# Side-chain swaps in a nanobody against a bacterial DUF433 protein

Our target was a bacterial DUF433 domain-containing protein: MSRPPRILRKPGVCGGDACVRGTRIPVWTLVRMRQLGVPEAEILRSYPSLRAADLAHAWTYAEAHREQIEQAIRENEEDE

The starting binder was this nanobody: QLQLVESGGGLVQAGGSMRLSCAASRNTDLFIVGWHRQAPGKQRELVAKIRYALPEYADSVKGRFTISRDNTKNTVYLQMNSLKVEDTAVYYCAASRLRGDREYWGQGTQVTVSS

Co-folded model of the target and the binder:
């Protein structure tokens, strides 16, 4: 592959979570916003560094890594 | 568990500016994070809050205060410009989940505006 993927997971970046390349925005955060009913237009407005294509890649990644993403969401919502 | 620590308060002359920081122990993108203030003898009041990246302000501070978020530092800021003596208060950072009941509060930071 001659191009790096749009979703990257590297140690020490975003706490090791999968993130949109070139940003510090984790895929799990975007997925959770979608689950909570936040429209894509509002997500894009809230994160000016994102493009619509980045959201499409994030959704595709989440479908391919469902368990990983669901666990990250659970860990973020743990209150005790 | 979420811990919030405020900093940046102090003494400032009227008309001056000051920036408060609220450092969180973890990511707060899915939290509503806000600044409240309490002047002596008054009830605590909401000053500004940010949901995702969407700010809302109390009428008394619109145009003078700006809330912002830096997710790389898990920090929410309150930039306070054109300060008035009436802005003198203890400022508290607070956070809650969008649909959760639990509120998390910092210890507060004193802002004193002298004439």
């Amino acid at each position: 592959m001659s191009r790096p993927p749009r979703i990257l997971r590297k140690p020490g970046v975003c706490g090791g979570d999968a993130c949109v390349r070139g940003t510090r925005i984790p895929v799990w955060t975007l997925v959770r916003m979608r689950q909570l009913g936040v429209p894509e237009a509002e997500i894009l407005r809230s994160y000016p560094s994102l493009r619509a294509a980045d959201l499409a890649h994030a959704w595709t990644y989440a479908e391919a890594h469902r368990e990983q993403i669901e666990q990250a969401i659970r860990e973020n919502e743990e209150d005790e | 568990q979420l811990q919030l620590v405020e900093s940046g308060g102090g003494l400032v002359q009227a008309g001056g500016s000051m920036r408060l920081s609220c450092a969180a122990s973890r990511n707060t993108d899915l939290f509503i994070v806000g600044w409240h203030r309490q002047a002596p003898g008054k009830q605590r009041e909401l000053v500004a809050k940010i949901r995702y990246a969407l700010p809302e302000y109390a009428d008394s501070v619109k145009g003078r205060f700006t809330i912002s978020r830096d997710n790389t530092k898990n920090t929410v800021y309150l930039q306070m410009n054109s300060l008035k003596v009436e802005d003198t208060a203890v400022y508290y950072c607070a956070a809650s989940r969008l649909r959760g009941d639990r509120e998390y509060w910092g210890q507060g930071t004193q802002v004193t505006v002298s004439s």

The site was largely helical. On the target, Trp28, Thr29, Arg32, Met33, Leu36, Glu42, Arg45, Ser46, Asn76 and Glu77 lay in helices, and Val38, Tyr47 and Glu80 in loops. All the structures and binding outcomes here were computed, not measured. Each design was compared with the parent sequence, meaning the best one up to that point. Residues were numbered sequentially along each chain, without an antibody numbering scheme.

1. We began by scoring R26Y, in the binder's first binding loop, CDR1. The predicted verdict was a loss. Neither the starting binder nor this design could be placed reliably on the target, so no contacts explained the result.

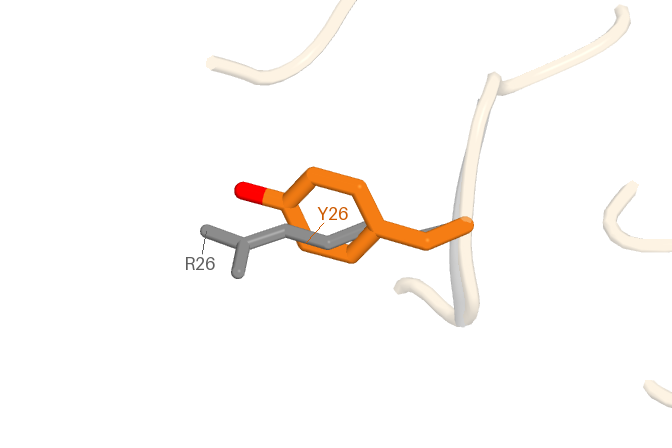
R26Y with the old binder laid onto the new pose, old side chain gray and new orange; target residues, blue elsewhere, are too distant to be drawn. In every panel, a dashed line is a polar contact in that particular model; a bond that most other predictions lack is treated as absent in the text.

2. Scoring A53G, in CDR2, suggested essentially unchanged binding. The swap removed a methyl group, but the binder's placement was uncertain with or without it. Ala53 stayed.

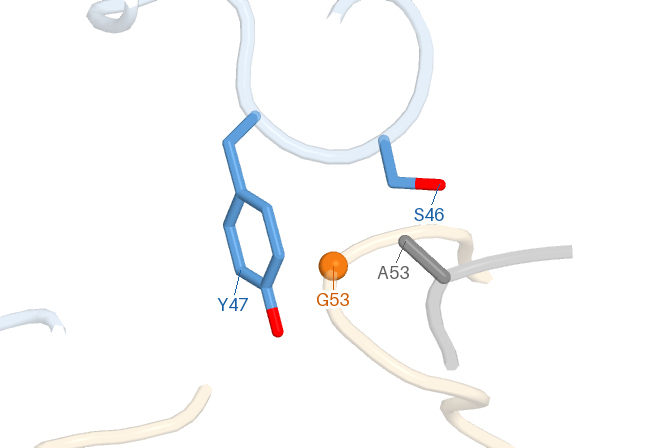
A53G beside target Ser46 and Tyr47.

3. For the D29Y design, in CDR1, binding was predicted to be about the same. A small acid became a large aromatic, still without a dependable model of the complex, and the swap was set aside.

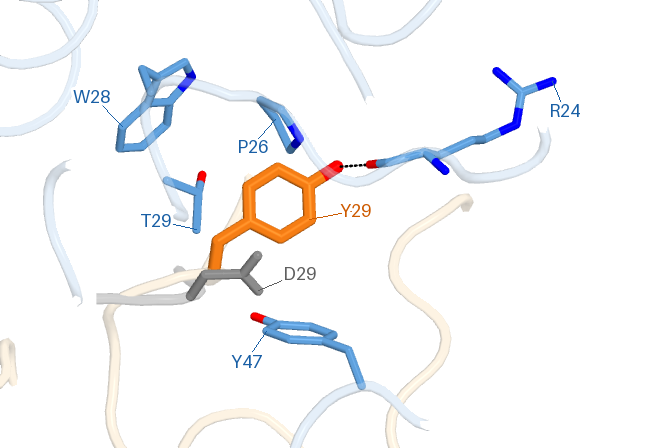
D29Y with target Arg24, Pro26, Trp28, Thr29 and Tyr47.

4. Following L30D, also in CDR1, the binder was expected to hold the target less tightly. Trading a hydrophobic side chain for a charge may have made this position harder to bury, though there was no trustworthy pose to check that against.

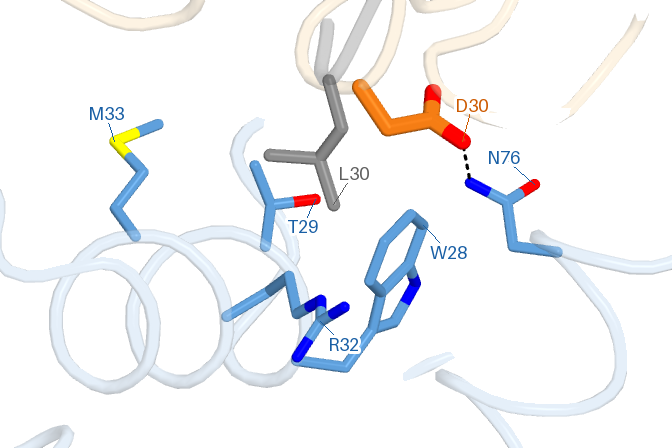
L30D among target Trp28, Thr29, Arg32 and Met33.

5. Next came L54S, in CDR2, and the computed verdict was a large gain. The binder now took up a well-defined position, with Ser54 hydrogen-bonded to target Glu42. A small hydroxyl probably suited that carboxylate better than a greasy leucine had. This design became the parent sequence.

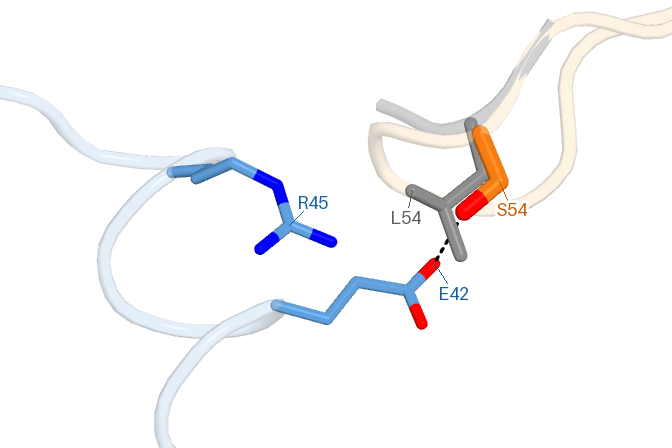
L54S near target Glu42 and Arg45, with the old binder laid onto the new pose.

6. Scoring R26H, in CDR1, suggested poorer binding. Arg26 had made a hydrogen bond to target Asn76, whereas histidine found no lasting partner, perhaps for lack of reach. Arginine was kept.

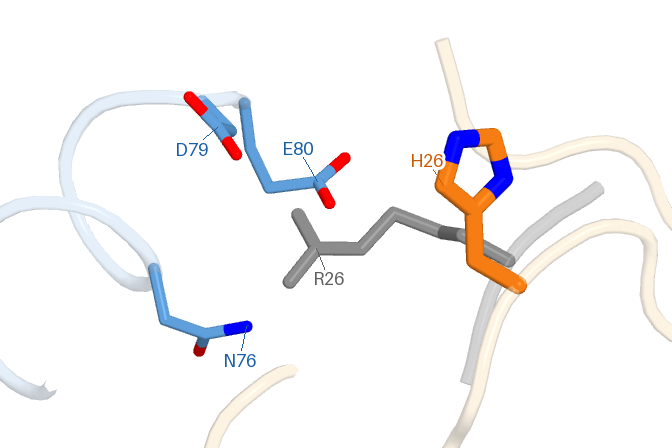
R26H with target Asn76, Asp79 and Glu80.

7. For the L98V design, in CDR3, the modelled interface bound better. Leucine had only grazed target Leu36, and valine made no consistent contact, so the local contacts did not explain the gain. Elsewhere, the backbone of binder Ser54 gained a hydrogen bond to target Glu42, which hinted at an indirect effect. The parent sequence now carried L54S+L98V.

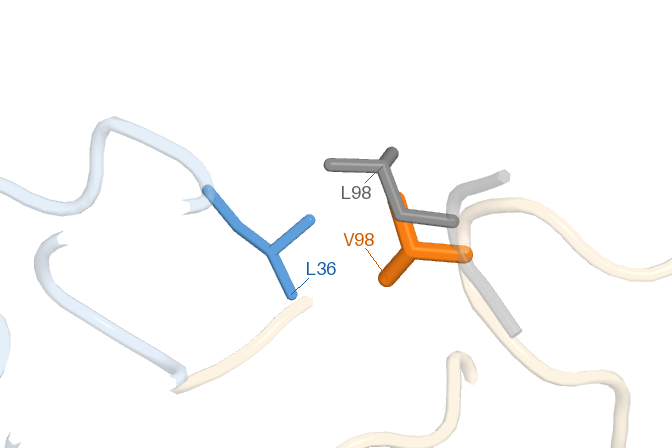
L98V beside target Leu36.

8. Following Y52R, in CDR2, the binder was predicted to bind far less tightly. Tyr52 had rested against target Met33, Val38 and Glu42; with arginine, the binder no longer had a reliable pose. Despite the nearby glutamate, this partly hydrophobic patch seemed a poor home for a charge.

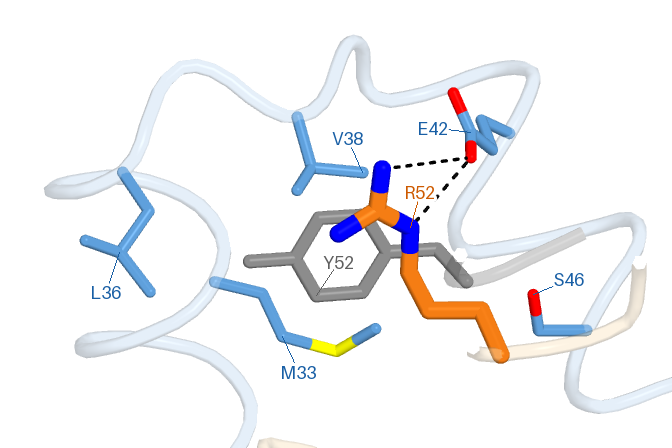
Y52R facing target Met33, Leu36, Val38 and Glu42.

9. At the same position, Y52T drew a predicted verdict of a loss. Threonine still touched target Met33, Val38 and Glu42, but such a short side chain presumably covered them less fully than a ring.

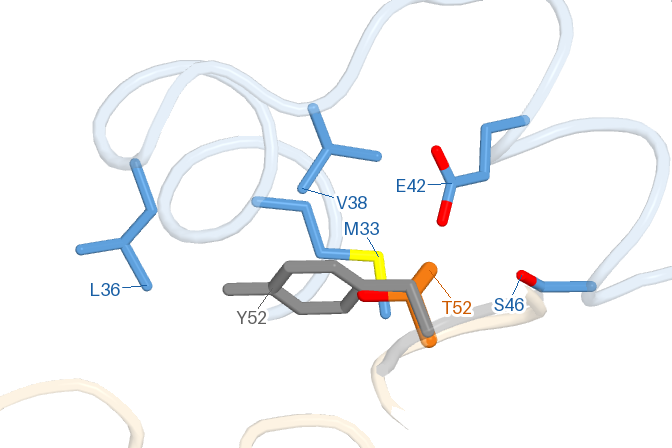
Y52T with target Met33, Val38 and Glu42.

10. Scoring D29Y, this time on the L54S+L98V parent sequence, suggested much poorer binding. Asp29 had both packed against and hydrogen-bonded to target Tyr47. Tyrosine instead bonded to the backbone of target Arg24 and leaned on Pro26 and Thr29. Binder Arg97 gained a salt bridge to target Asp79, but the backbones of binder Ala53 and Ser54 lost their hydrogen bonds to target Glu42. The same swap may have looked harmless earlier because there was no settled interface to disturb.

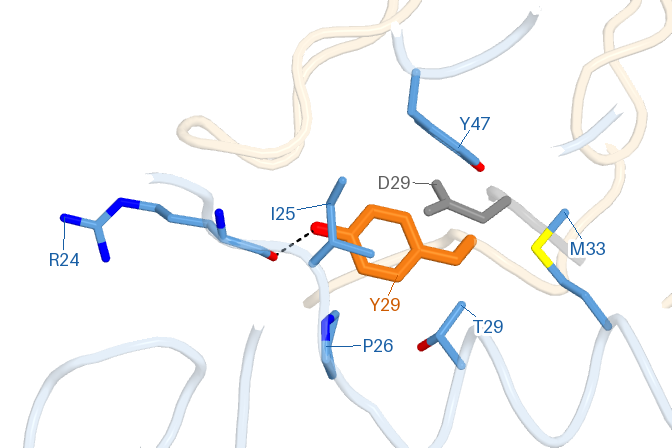
D29Y among target Arg24, Pro26, Thr29 and Tyr47.

11. For the Y52L design, computed binding was far worse. Leucine kept tyrosine's target partners and added Ser46, yet its neighbours suffered. Binder Ala53 and Ser54 lost their backbone hydrogen bonds to target Glu42, and Ala53 came off target Arg45. Hydrophobicity alone apparently could not keep this loop seated.

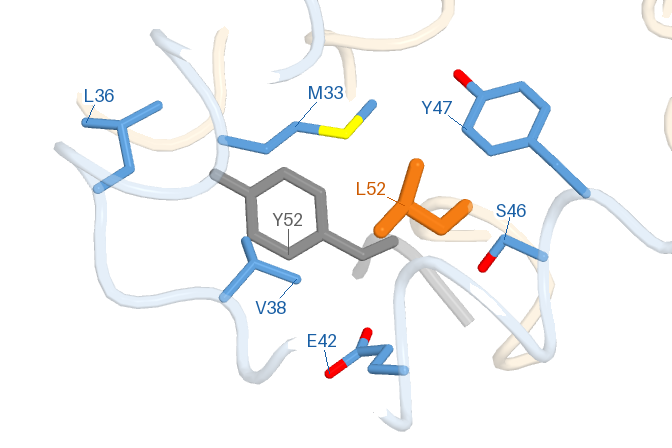
Y52L with target Met33, Val38, Glu42 and Ser46.

12. Following Y52I, the binder was expected to bind less tightly. Isoleucine met the same target residues as tyrosine, but binder Ala53 shifted its packing from target Arg45 to Glu42, and binder Ser54 lost its backbone bond to Glu42. New packing of binder Arg97 on target Asn76 evidently did not compensate. A branched side chain again seemed a poor substitute for a flat one.

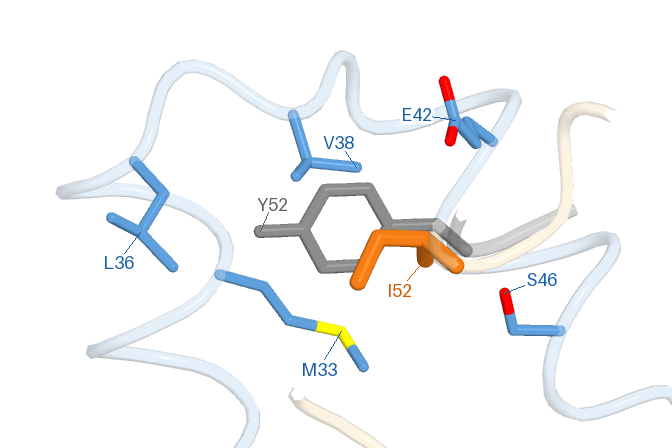
Y52I against target Met33, Val38 and Glu42.

13. Back in CDR1, we scored L30F, and the predicted verdict was a heavy loss. Leu30 had nestled among target Trp28, Thr29, Arg32 and Met33. With phenylalanine, the binder could not be placed with confidence, possibly because the ring was too bulky for that stretch of helix.

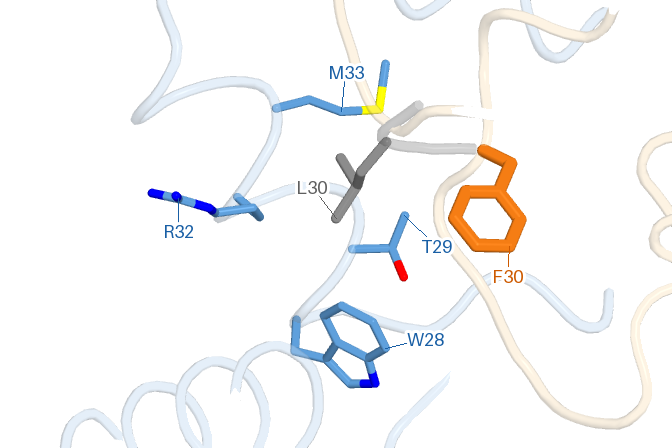
L30F among target Trp28, Thr29, Arg32 and Met33.

14. Scoring S54L, which restored the starting residue, suggested far poorer binding. Serine had hydrogen-bonded to target Glu42 through both side chain and backbone, while leucine merely lay against it. Contacts appeared elsewhere, from binder Asp29, Ala53 and Arg97 to target Thr29, Ser46 and Asn76 respectively, but they apparently could not replace serine's polar grip.

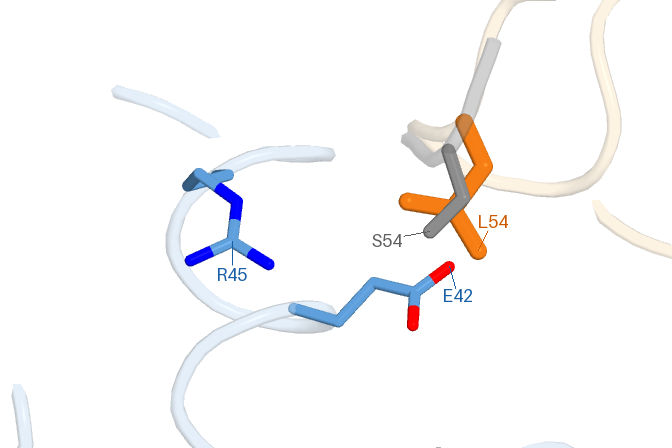
S54L beside target Glu42 and Arg45.

15. For the R99G design, in CDR3, the modelled interface bound about as well as before. Arg99 had packed against target Leu36 while sitting near the positive charge of target Arg32. Glycine did neither, so lost packing and relieved repulsion may have cancelled. The parent sequence kept its arginine.

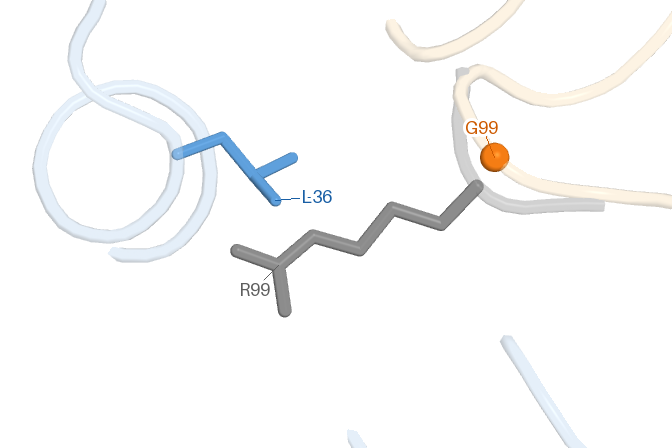
R99G near target Leu36.

16. Following R97I, also in CDR3, predicted binding weakened sharply. Arg97 had formed a salt bridge with target Glu80 and a hydrogen bond to the backbone of target Asn76. Isoleucine's side chain could supply neither and made no persistent contact, which likely accounted for the drop.

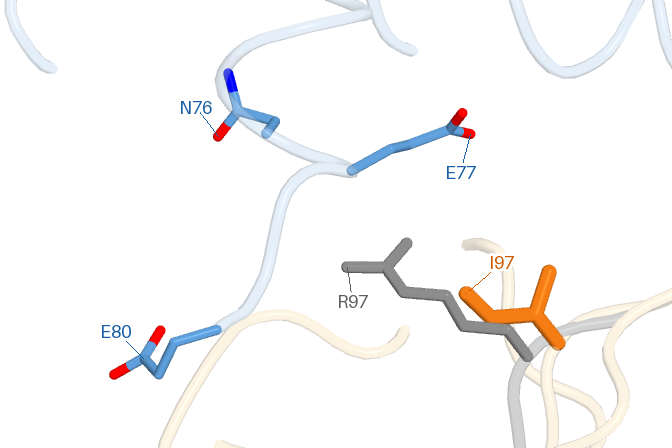
R97I with target Asn76, Glu77 and Glu80.

17. We then scored D29K, in CDR1, and the computed verdict was a large loss. Where aspartate had engaged target Tyr47, lysine left the whole pose uncertain. Longer, oppositely charged and unable to accept a hydrogen bond, its side chain was probably a poor match for that spot.

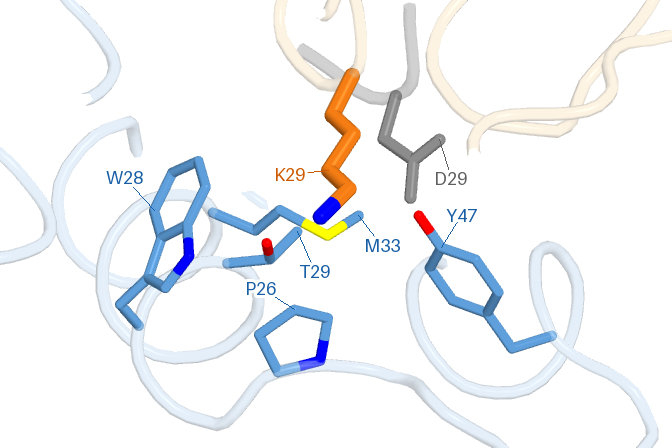
D29K with target Pro26, Trp28, Thr29, Met33 and Tyr47.

18. Scoring Y52F, in CDR2, suggested better binding. Phenylalanine kept the contacts with target Met33, Val38 and Glu42 and also reached Leu36. Binder Ala53 gained packing on target Glu42, as did binder Val98 on target Leu36. Dropping the hydroxyl plausibly let the ring settle more closely onto the hydrophobic patch. This swap was carried forward.

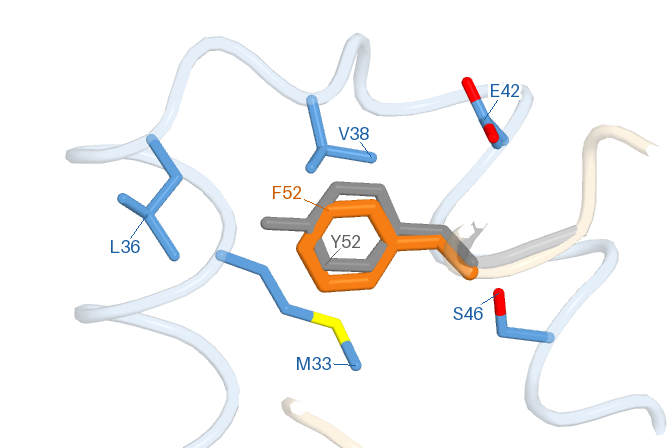
Y52F against target Met33, Leu36, Val38 and Glu42.

The best design overall was Y52F+L54S+L98V, which had a confidently modelled interface and was predicted to bind far better than the start. Its sequence was: QLQLVESGGGLVQAGGSMRLSCAASRNTDLFIVGWHRQAPGKQRELVAKIRFASPEYADSVKGRFTISRDNTKNTVYLQMNSLKVEDTAVYYCAASRVRGDREYWGQGTQVTVSS

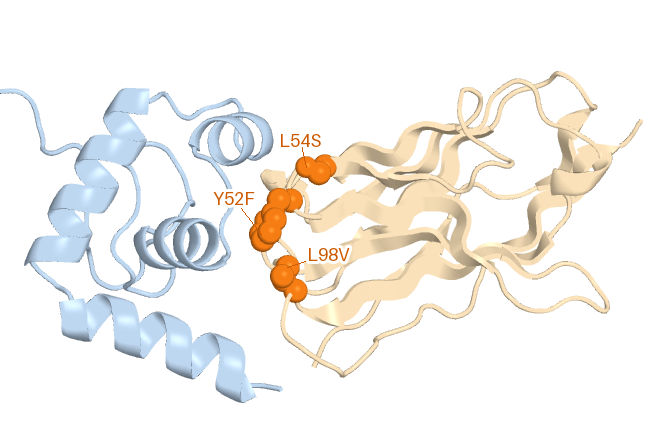
The whole final complex, with the target pale blue, the binder pale orange and side chains that differ from the start as orange spheres.

So what did this target want from a binder? In CDR2, the predictions favored an aromatic ring at position 52, preferably phenylalanine, over target Met33, Leu36 and Val38. They also favored a small, polar serine at 54, which joined the backbone of binder Ala53 in hydrogen bonding to target Glu42.

In CDR1, they favored aspartate at 29 for target Tyr47, and leucine at 30 for the helical surface around target Trp28 and Met33. Arginine at 26 did better than either replacement. In CDR3, they favored a long, positive arginine at 97 for target Asn76 and Glu80. Valine beat leucine at 98, while 99 tolerated losing its side chain. The binder's framework residue Asn71 also contacted target Ser46 and Tyr47, but was never varied.

The choices to avoid, by these predictions, were a bulky or positive residue at 29, an acid or a ring at 30, a non-aromatic residue at 52, and a hydrophobic side chain in place of the polar ones at 54 and 97.